Student: The target is a SnoaL-like domain-containing protein: MIQPIPAVLAAAAQATLAAWHAMQQSGDLDALDTLFAENVVFRSPVAHTPYPGRAATVLVLRTVNTVFEDFRYHRGFATDDGASVVLEFSASVAGRSLKGIDMIRFDAEGKIAEFEVMVRPATGLQALGAAMGAKLGDQVGSLKAGA

The starting binder is: MSFAERVRAARQFAKDNGVKLTFAEKLIFDALEAYANGKRYEKYAPFYKFFERNPDFFDNLYAELQERARRLQ

Modelled complex:
Amino acid sequence: MIQPIPAVLAAAAQATLAAWHAMQQSGDLDALDTLFAENVVFRSPVAHTPYPGRAATVLVLRTVNTVFEDFRYHRGFATDDGASVVLEFSASVAGRSLKGIDMIRFDAEGKIAEFEVMVRPATGLQALGAAMGAKLGDQVGSLKAGA
Amino acid sequence: MSFAERVRAARQFAKDNGVKLTFAEKLIFDALEAYANGKRYEKYAPFYKFFERNPDFFDNLYAELQERARRLQ
């Protein structure tokens, strides 16, 4: 199993990324929120508007974990300043193969401050969008219904 | 000083100097202590592989904690 942690990343960021990989491997996402800055911004490959804040980011990431099949990381690339990483992944959604990247920026304490996902090809992205829309609509609708 | 003693000292250093560890850092230190004492708990297996592949990681983390402590002065 490949779990890329580029050595150029600041050690605090490496610690966060190691915890991220461990949570993904175990499937136990109960402490996922602890990896993120309070003001993290998540940018999905589907929606134009970013999801602001830790609660929304964690909801989306927990949800996508229920949607991806055969999720695997491959290469990791990091910026020279040790603050950002791009993790290449592959997965399937509803029988449609896809590849993507998780582009992550860590803050000075090693918490995730930005998380941006890009996906190809178009048919894989469409399958992902449909599956996520169905699941998030249920969860988001439930919260909005309480308003 | 043994590796296990160095790991415990680094964790104590953070506490003594008011350096707050993140959850990930606390988890890493738990795994490092087990690793340094020759324990191989299954729940830490991904961390052990990471430590084996990155032998400078602990020293780099400790240096960052020392820098954080300096900034608090």

All structures and binding effects here are model predictions, and experiments might show otherwise.

In the binder's helix 3, F50 rests against target I5, Q14 and A18. Should F50L be considered a gain-of-binding mutant?

Tutor: Yes, it is predicted to gain binding and becomes the parent. Leucine keeps I5 and Q14, while binder P46 reaches target Q3 and binder N54 hydrogen-bonds to Q14. The smaller side chain may let its neighbours settle closer.

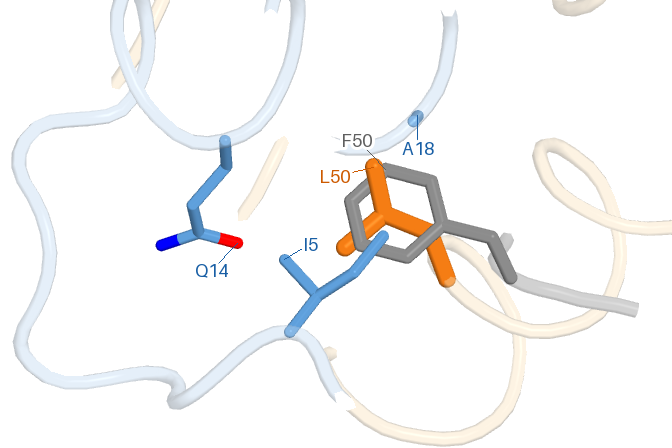
F50L beside target I5, Q14 and A18, with the old side chain gray, the new one orange and target residues blue. Only one of the repeated predictions is pictured each time, with dashes for its possible hydrogen bonds; a bond that most other predictions lack is treated as absent in the text.

Student: Binder K49, also in helix 3, hydrogen-bonds to the backbone of target M1. Is K49H stronger or weaker than the parent?

Tutor: Stronger in the model, so it is carried forward. Histidine makes no lasting target contact, which leaves the gain unexplained.

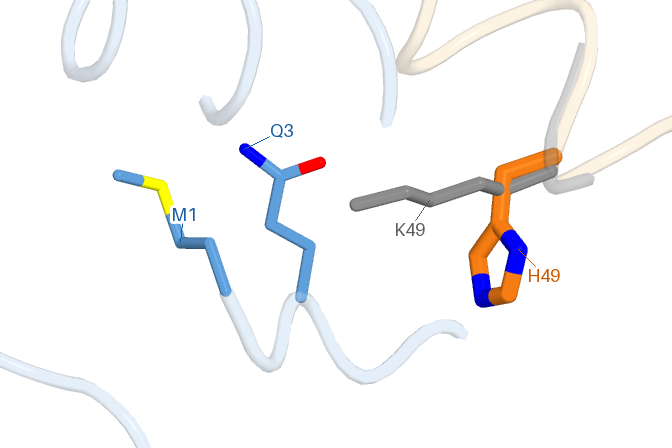
K49H near target M1 and Q3.

Student: Helix 4's E64 touches target A10 and A11 and hydrogen-bonds to the backbone of A11 and A12. Would you sort E64M as stronger, weaker or unchanged?

Tutor: Far weaker, by prediction. Methionine lies against A11 and A12, and binder P46 gains target H21, but the backbone bonds disappear. Nonpolar contact apparently cannot replace them.

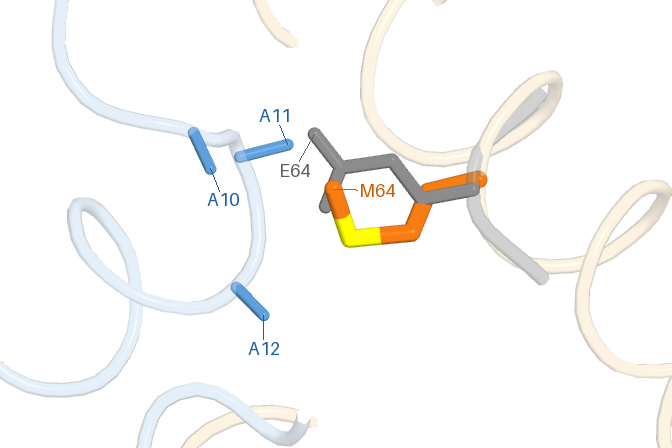
E64M beside target A10, A11 and A12.

Student: E64S puts a small hydroxyl group in place of that backbone-bonding glutamate. Does binding drop?

Tutor: Yes, predicted binding drops sharply. Binder P46 again gains target H21, but serine only grazes target A11, probably being too short to bond with the backbone.

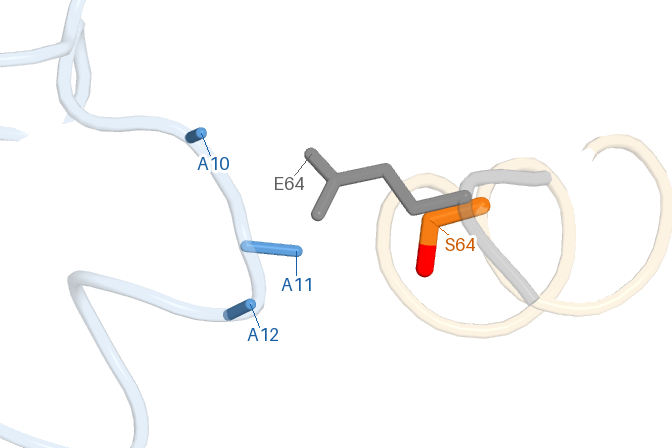
E64S beside target A10, A11 and A12.

Student: Helix 3's P46 contacts target Q3, A22 and Q25. Does P46A count as a gain?

Tutor: No, the computed effect is neutral, and proline stays. Alanine retains only A22, suggesting that the other contacts add little.

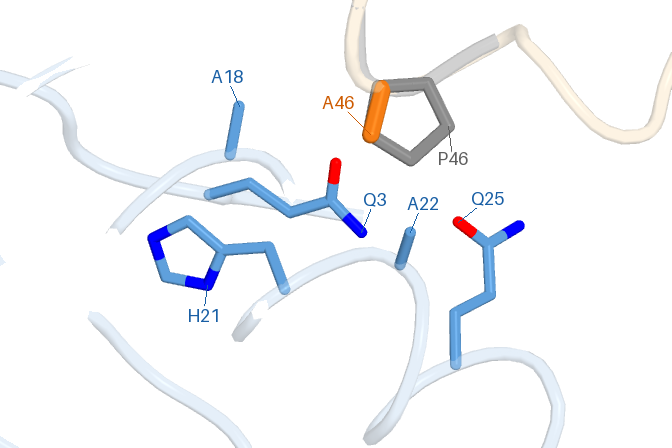
P46A among target Q3, A18, H21, A22 and Q25.

Student: Next door, binder F47 covers target A18, A19 and A22. Is F47W a stronger or weaker binder?

Tutor: Much weaker, the model says. Tryptophan keeps A18 and A22 but loses A19. Its larger ring may sit poorly on this alanine-rich stretch of helix.

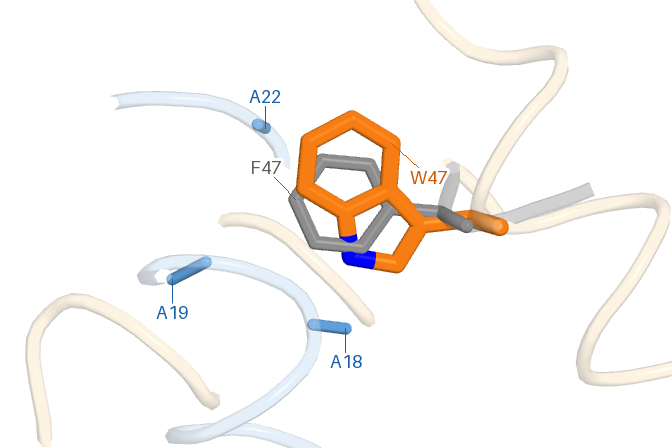
F47W against target A18, A19 and A22.

Student: T22, in a binder loop, leans on target K111. Where does T22Y fall: stronger, weaker or no change?

Tutor: It is predicted to be far weaker. Tyrosine touches target G110 and K111 and hydrogen-bonds to target T16 and the G110 backbone, yet binder F23 loses target M23. Accommodating the ring may disturb that neighbour, outweighing the new bonds.

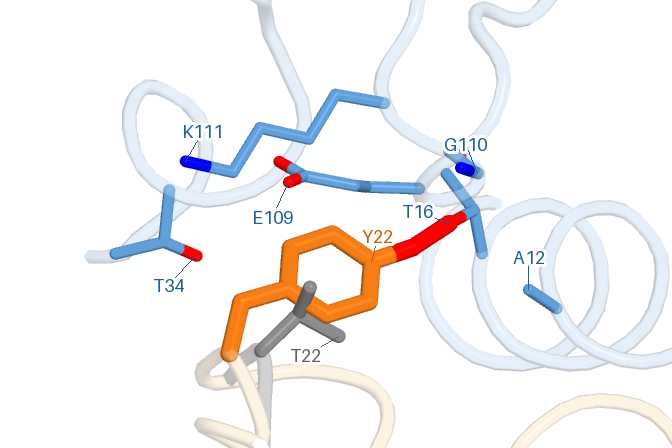
T22Y with target T16, G110, K111 and nearby residues.

Student: Binder L50 sits against target I5 and Q14. Judge L50N: does binding drop?

Tutor: Yes, modelled binding drops. Asparagine holds I5 but loses Q14. It is close to leucine in size, so its polarity is the likely problem.

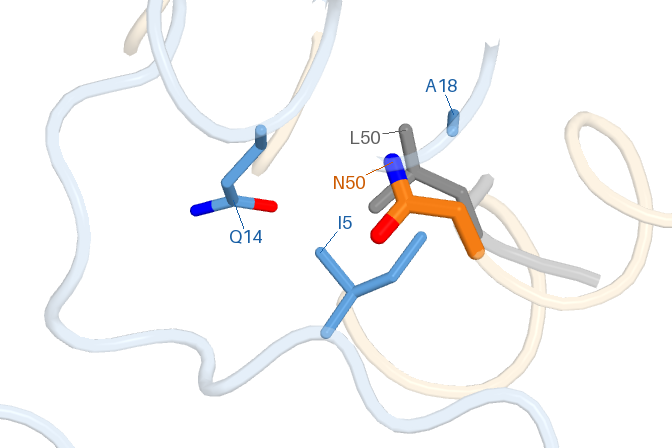
L50N beside target I5, Q14 and A18.

Student: E64Q swaps the carboxylate bonded to the backbone of target A11 and A12 for an amide. Is this a gain-of-binding mutant?

Tutor: No, a large loss is predicted. Glutamine merely brushes those alanines despite matching glutamate's length. They begin a helix, where exposed backbone NH groups favour a negative partner, which could explain why methionine, serine and glutamine all fall short.

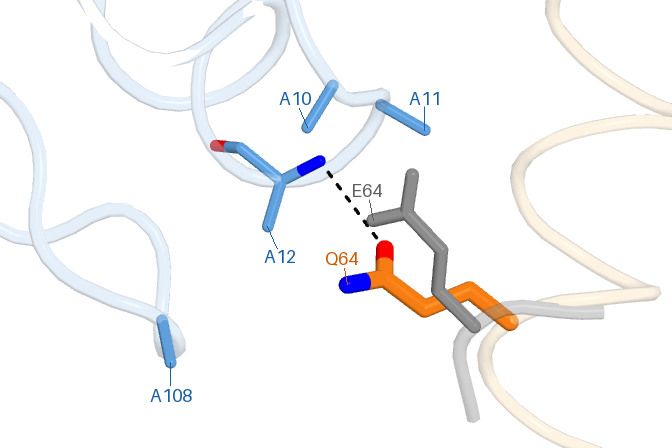
E64Q near target A10, A11, A12 and A108.

Student: Helix 2's E25 lightly touches target A12, A15 and E109. Is E25L stronger or weaker than the parent?

Tutor: Neither, it is computed to be about on par. Leucine skims A12 and A15, while binder R68 meets target E109 and hydrogen-bonds to the backbone of target A108, with no evident net benefit.

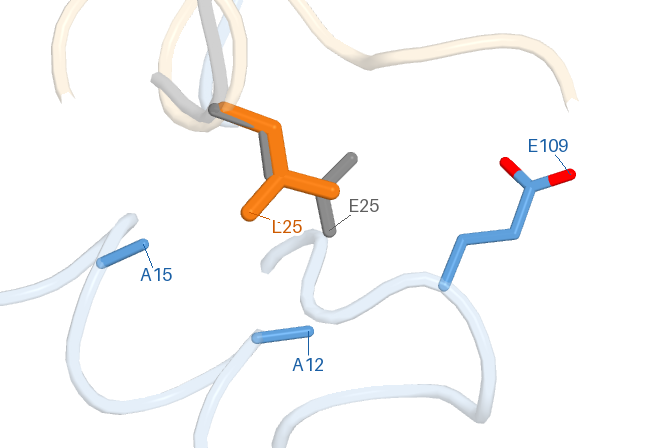
E25L near target A12, A15 and E109.

Student: F23, in the same binder helix, nestles against target M23, A31 and T34. Which bin takes F23L: stronger, weaker or unchanged?

Tutor: Far weaker, by prediction. The mutant cannot be reliably placed on the target, so its contacts are unknown. The broad aromatic ring may be needed to span this patch.

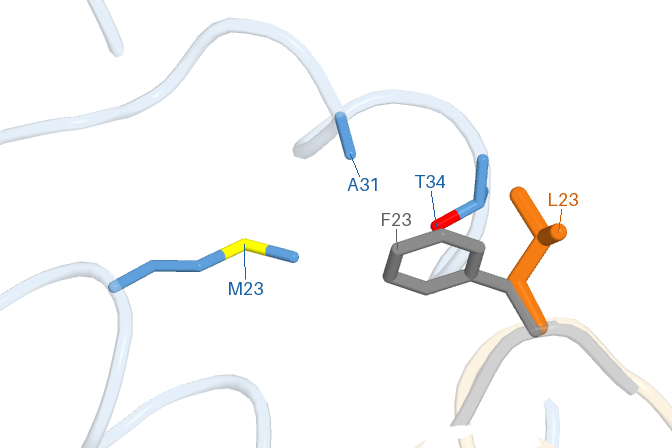
F23L laid onto the parent's pose, with target M23, A31 and T34.

Student: Further along helix 2, I28 rests on target A15. Does binding fall with I28A?

Tutor: No, predicted binding climbs, and I28A joins F50L+K49H in the parent. Alanine hardly reaches A15, but binder P46 gains target A18 and H21, and binder F57 gains A15, although binder F47 loses target A22. Removing bulk may let the helices seat more closely.

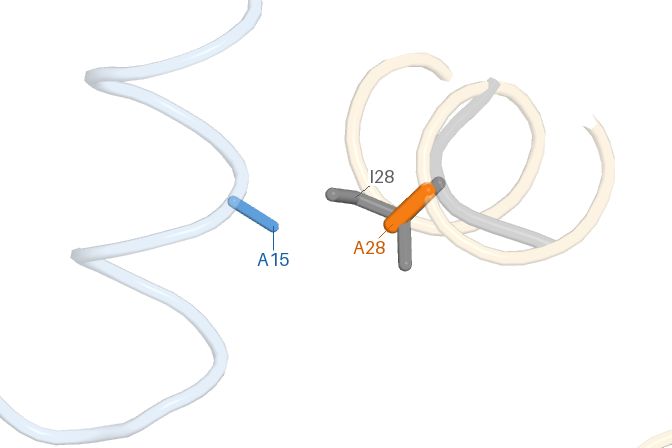
I28A opposite target A15.

Student: Binder E25 still grazes target A12, A15 and E109. Should E25M be considered a gain?

Tutor: No, it is neutral in the model. Methionine settles on A12, and binder R68 again engages target A108 and E109, while binder P46 loses target A18. These shifts may offset each other.

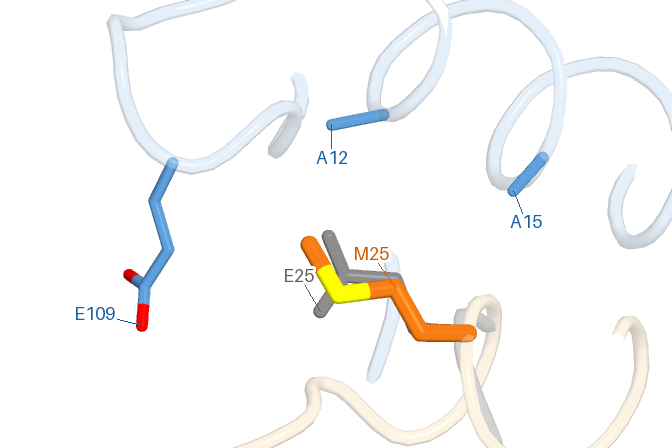
E25M near target A12, A15 and E109.

Student: Helix 4's F57 lies across target A11, Q14 and A15. Does F57K bind more strongly or more weakly?

Tutor: Much more weakly, by prediction. Lysine keeps A11 and Q14 but loses A15. Binder P46 and E64 lose target Q25 and A10 respectively, and binder N54 loses its bond to Q14. A flexible, charged chain probably cannot brace the interface as the ring does.

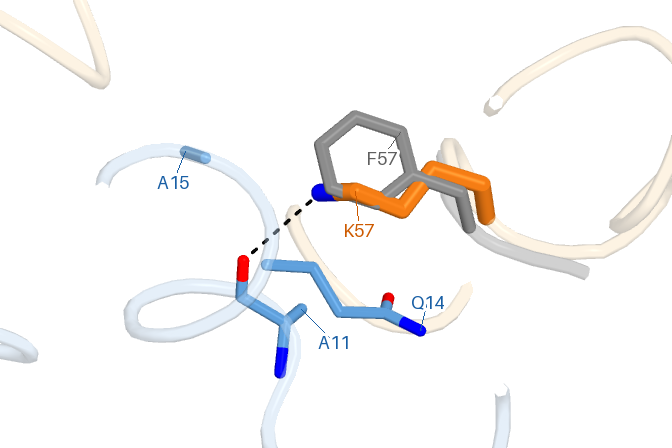
F57K against target A11, Q14 and A15.

Student: Binder loop residue E42 hydrogen-bonds through its backbone to target Q25. Would you class E42D as stronger, weaker or unchanged?

Tutor: No change is predicted. The bond persists, presumably because shortening the side chain leaves the backbone in place.

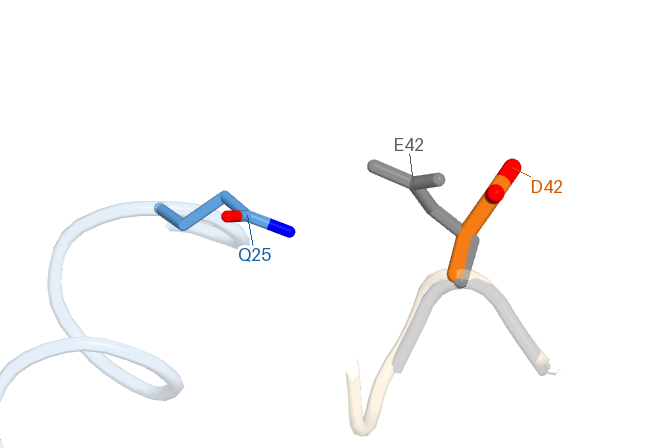
E42D beside target Q25.

Student: E42Q removes the charge from that same partner of target Q25. Does binding drop?

Tutor: No, computed binding holds steady. The backbone bond survives again, so the charge seems dispensable too.

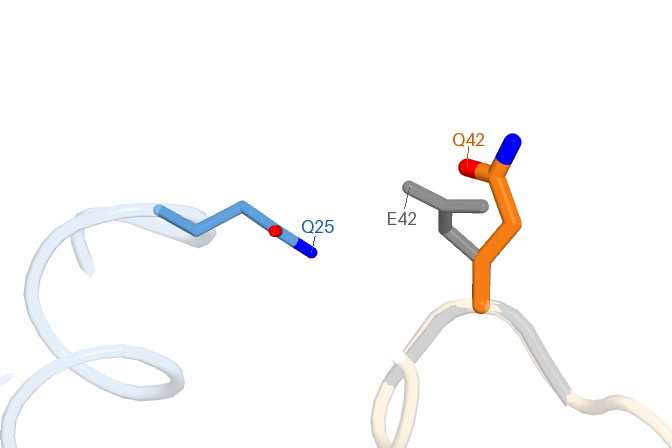
E42Q beside target Q25.

Student: With I28A in the parent, binder P46 touches target Q3, A18, H21, A22 and Q25. Is P46A a gain in this setting?

Tutor: No, the prediction is again neutral. Alanine keeps just H21 and A22, so a residue with wide contacts can apparently still be replaceable.

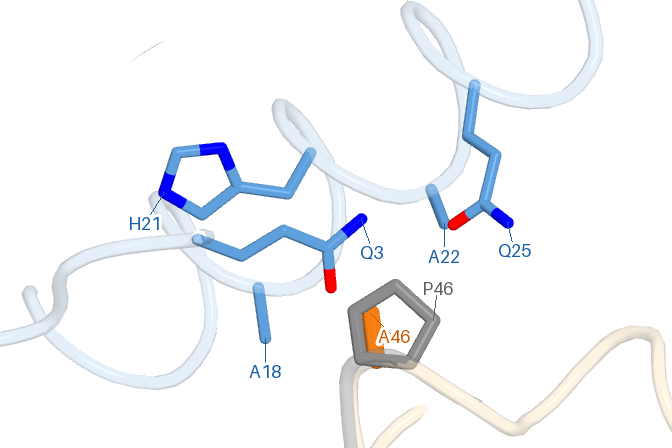
P46A among target Q3, A18, H21, A22 and Q25.

Student: E25G removes the binder side chain that brushes target A12, A15 and E109. Stronger or weaker?

Tutor: Neither, it is modelled as about level with the parent. Glycine has no persistent contact, and binder P46 loses target Q25. Together with leucine and methionine, this suggests that position 25 contributes little.

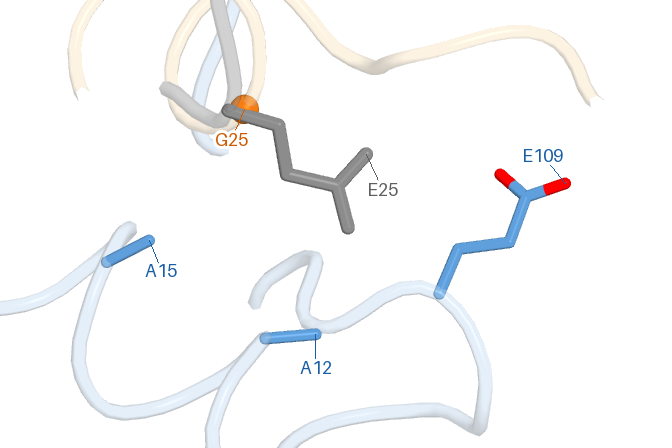
E25G near target A12, A15 and E109.

Student: Which design is best overall?

Tutor: F50L+K49H+I28A, predicted to bind far better than the start, with a confidently modelled interface: MSFAERVRAARQFAKDNGVKLTFAEKLAFDALEAYANGKRYEKYAPFYHLFERNPDFFDNLYAELQERARRLQ

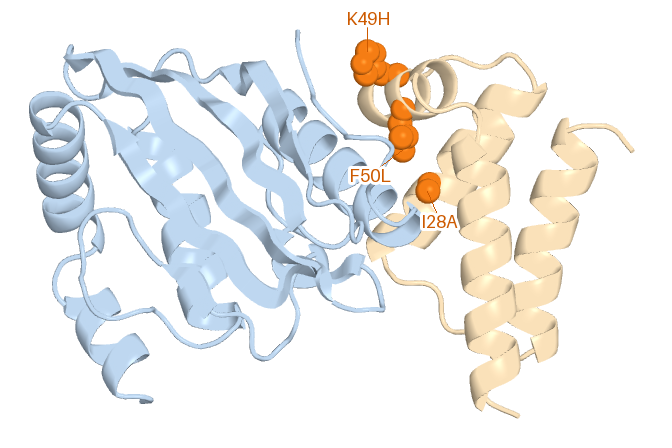
The final complex, with the target pale blue, the binder pale orange and the F50L+K49H+I28A side chains as orange spheres.

Student: What does this target want from a binder?

Tutor: The predictions favour closely fitted nonpolar side chains on its alanine-rich helices, plus a charged anchor. That means glutamate at binder position 64 for the backbone of target A11 and A12, and phenylalanine at binder positions 23, 47 and 57, facing the target patches around A31, A18 and A11 respectively.

Elsewhere on the binder, they favour a medium-sized nonpolar leucine at 50, a small alanine at 28 and histidine over lysine at 49, while 25, 42 and 46 tolerate the replacements tried. They argue against large rings such as tyrosine at 22 or tryptophan at 47, asparagine at 50, leucine at 23, lysine at 57, and losing the carboxylate at 64.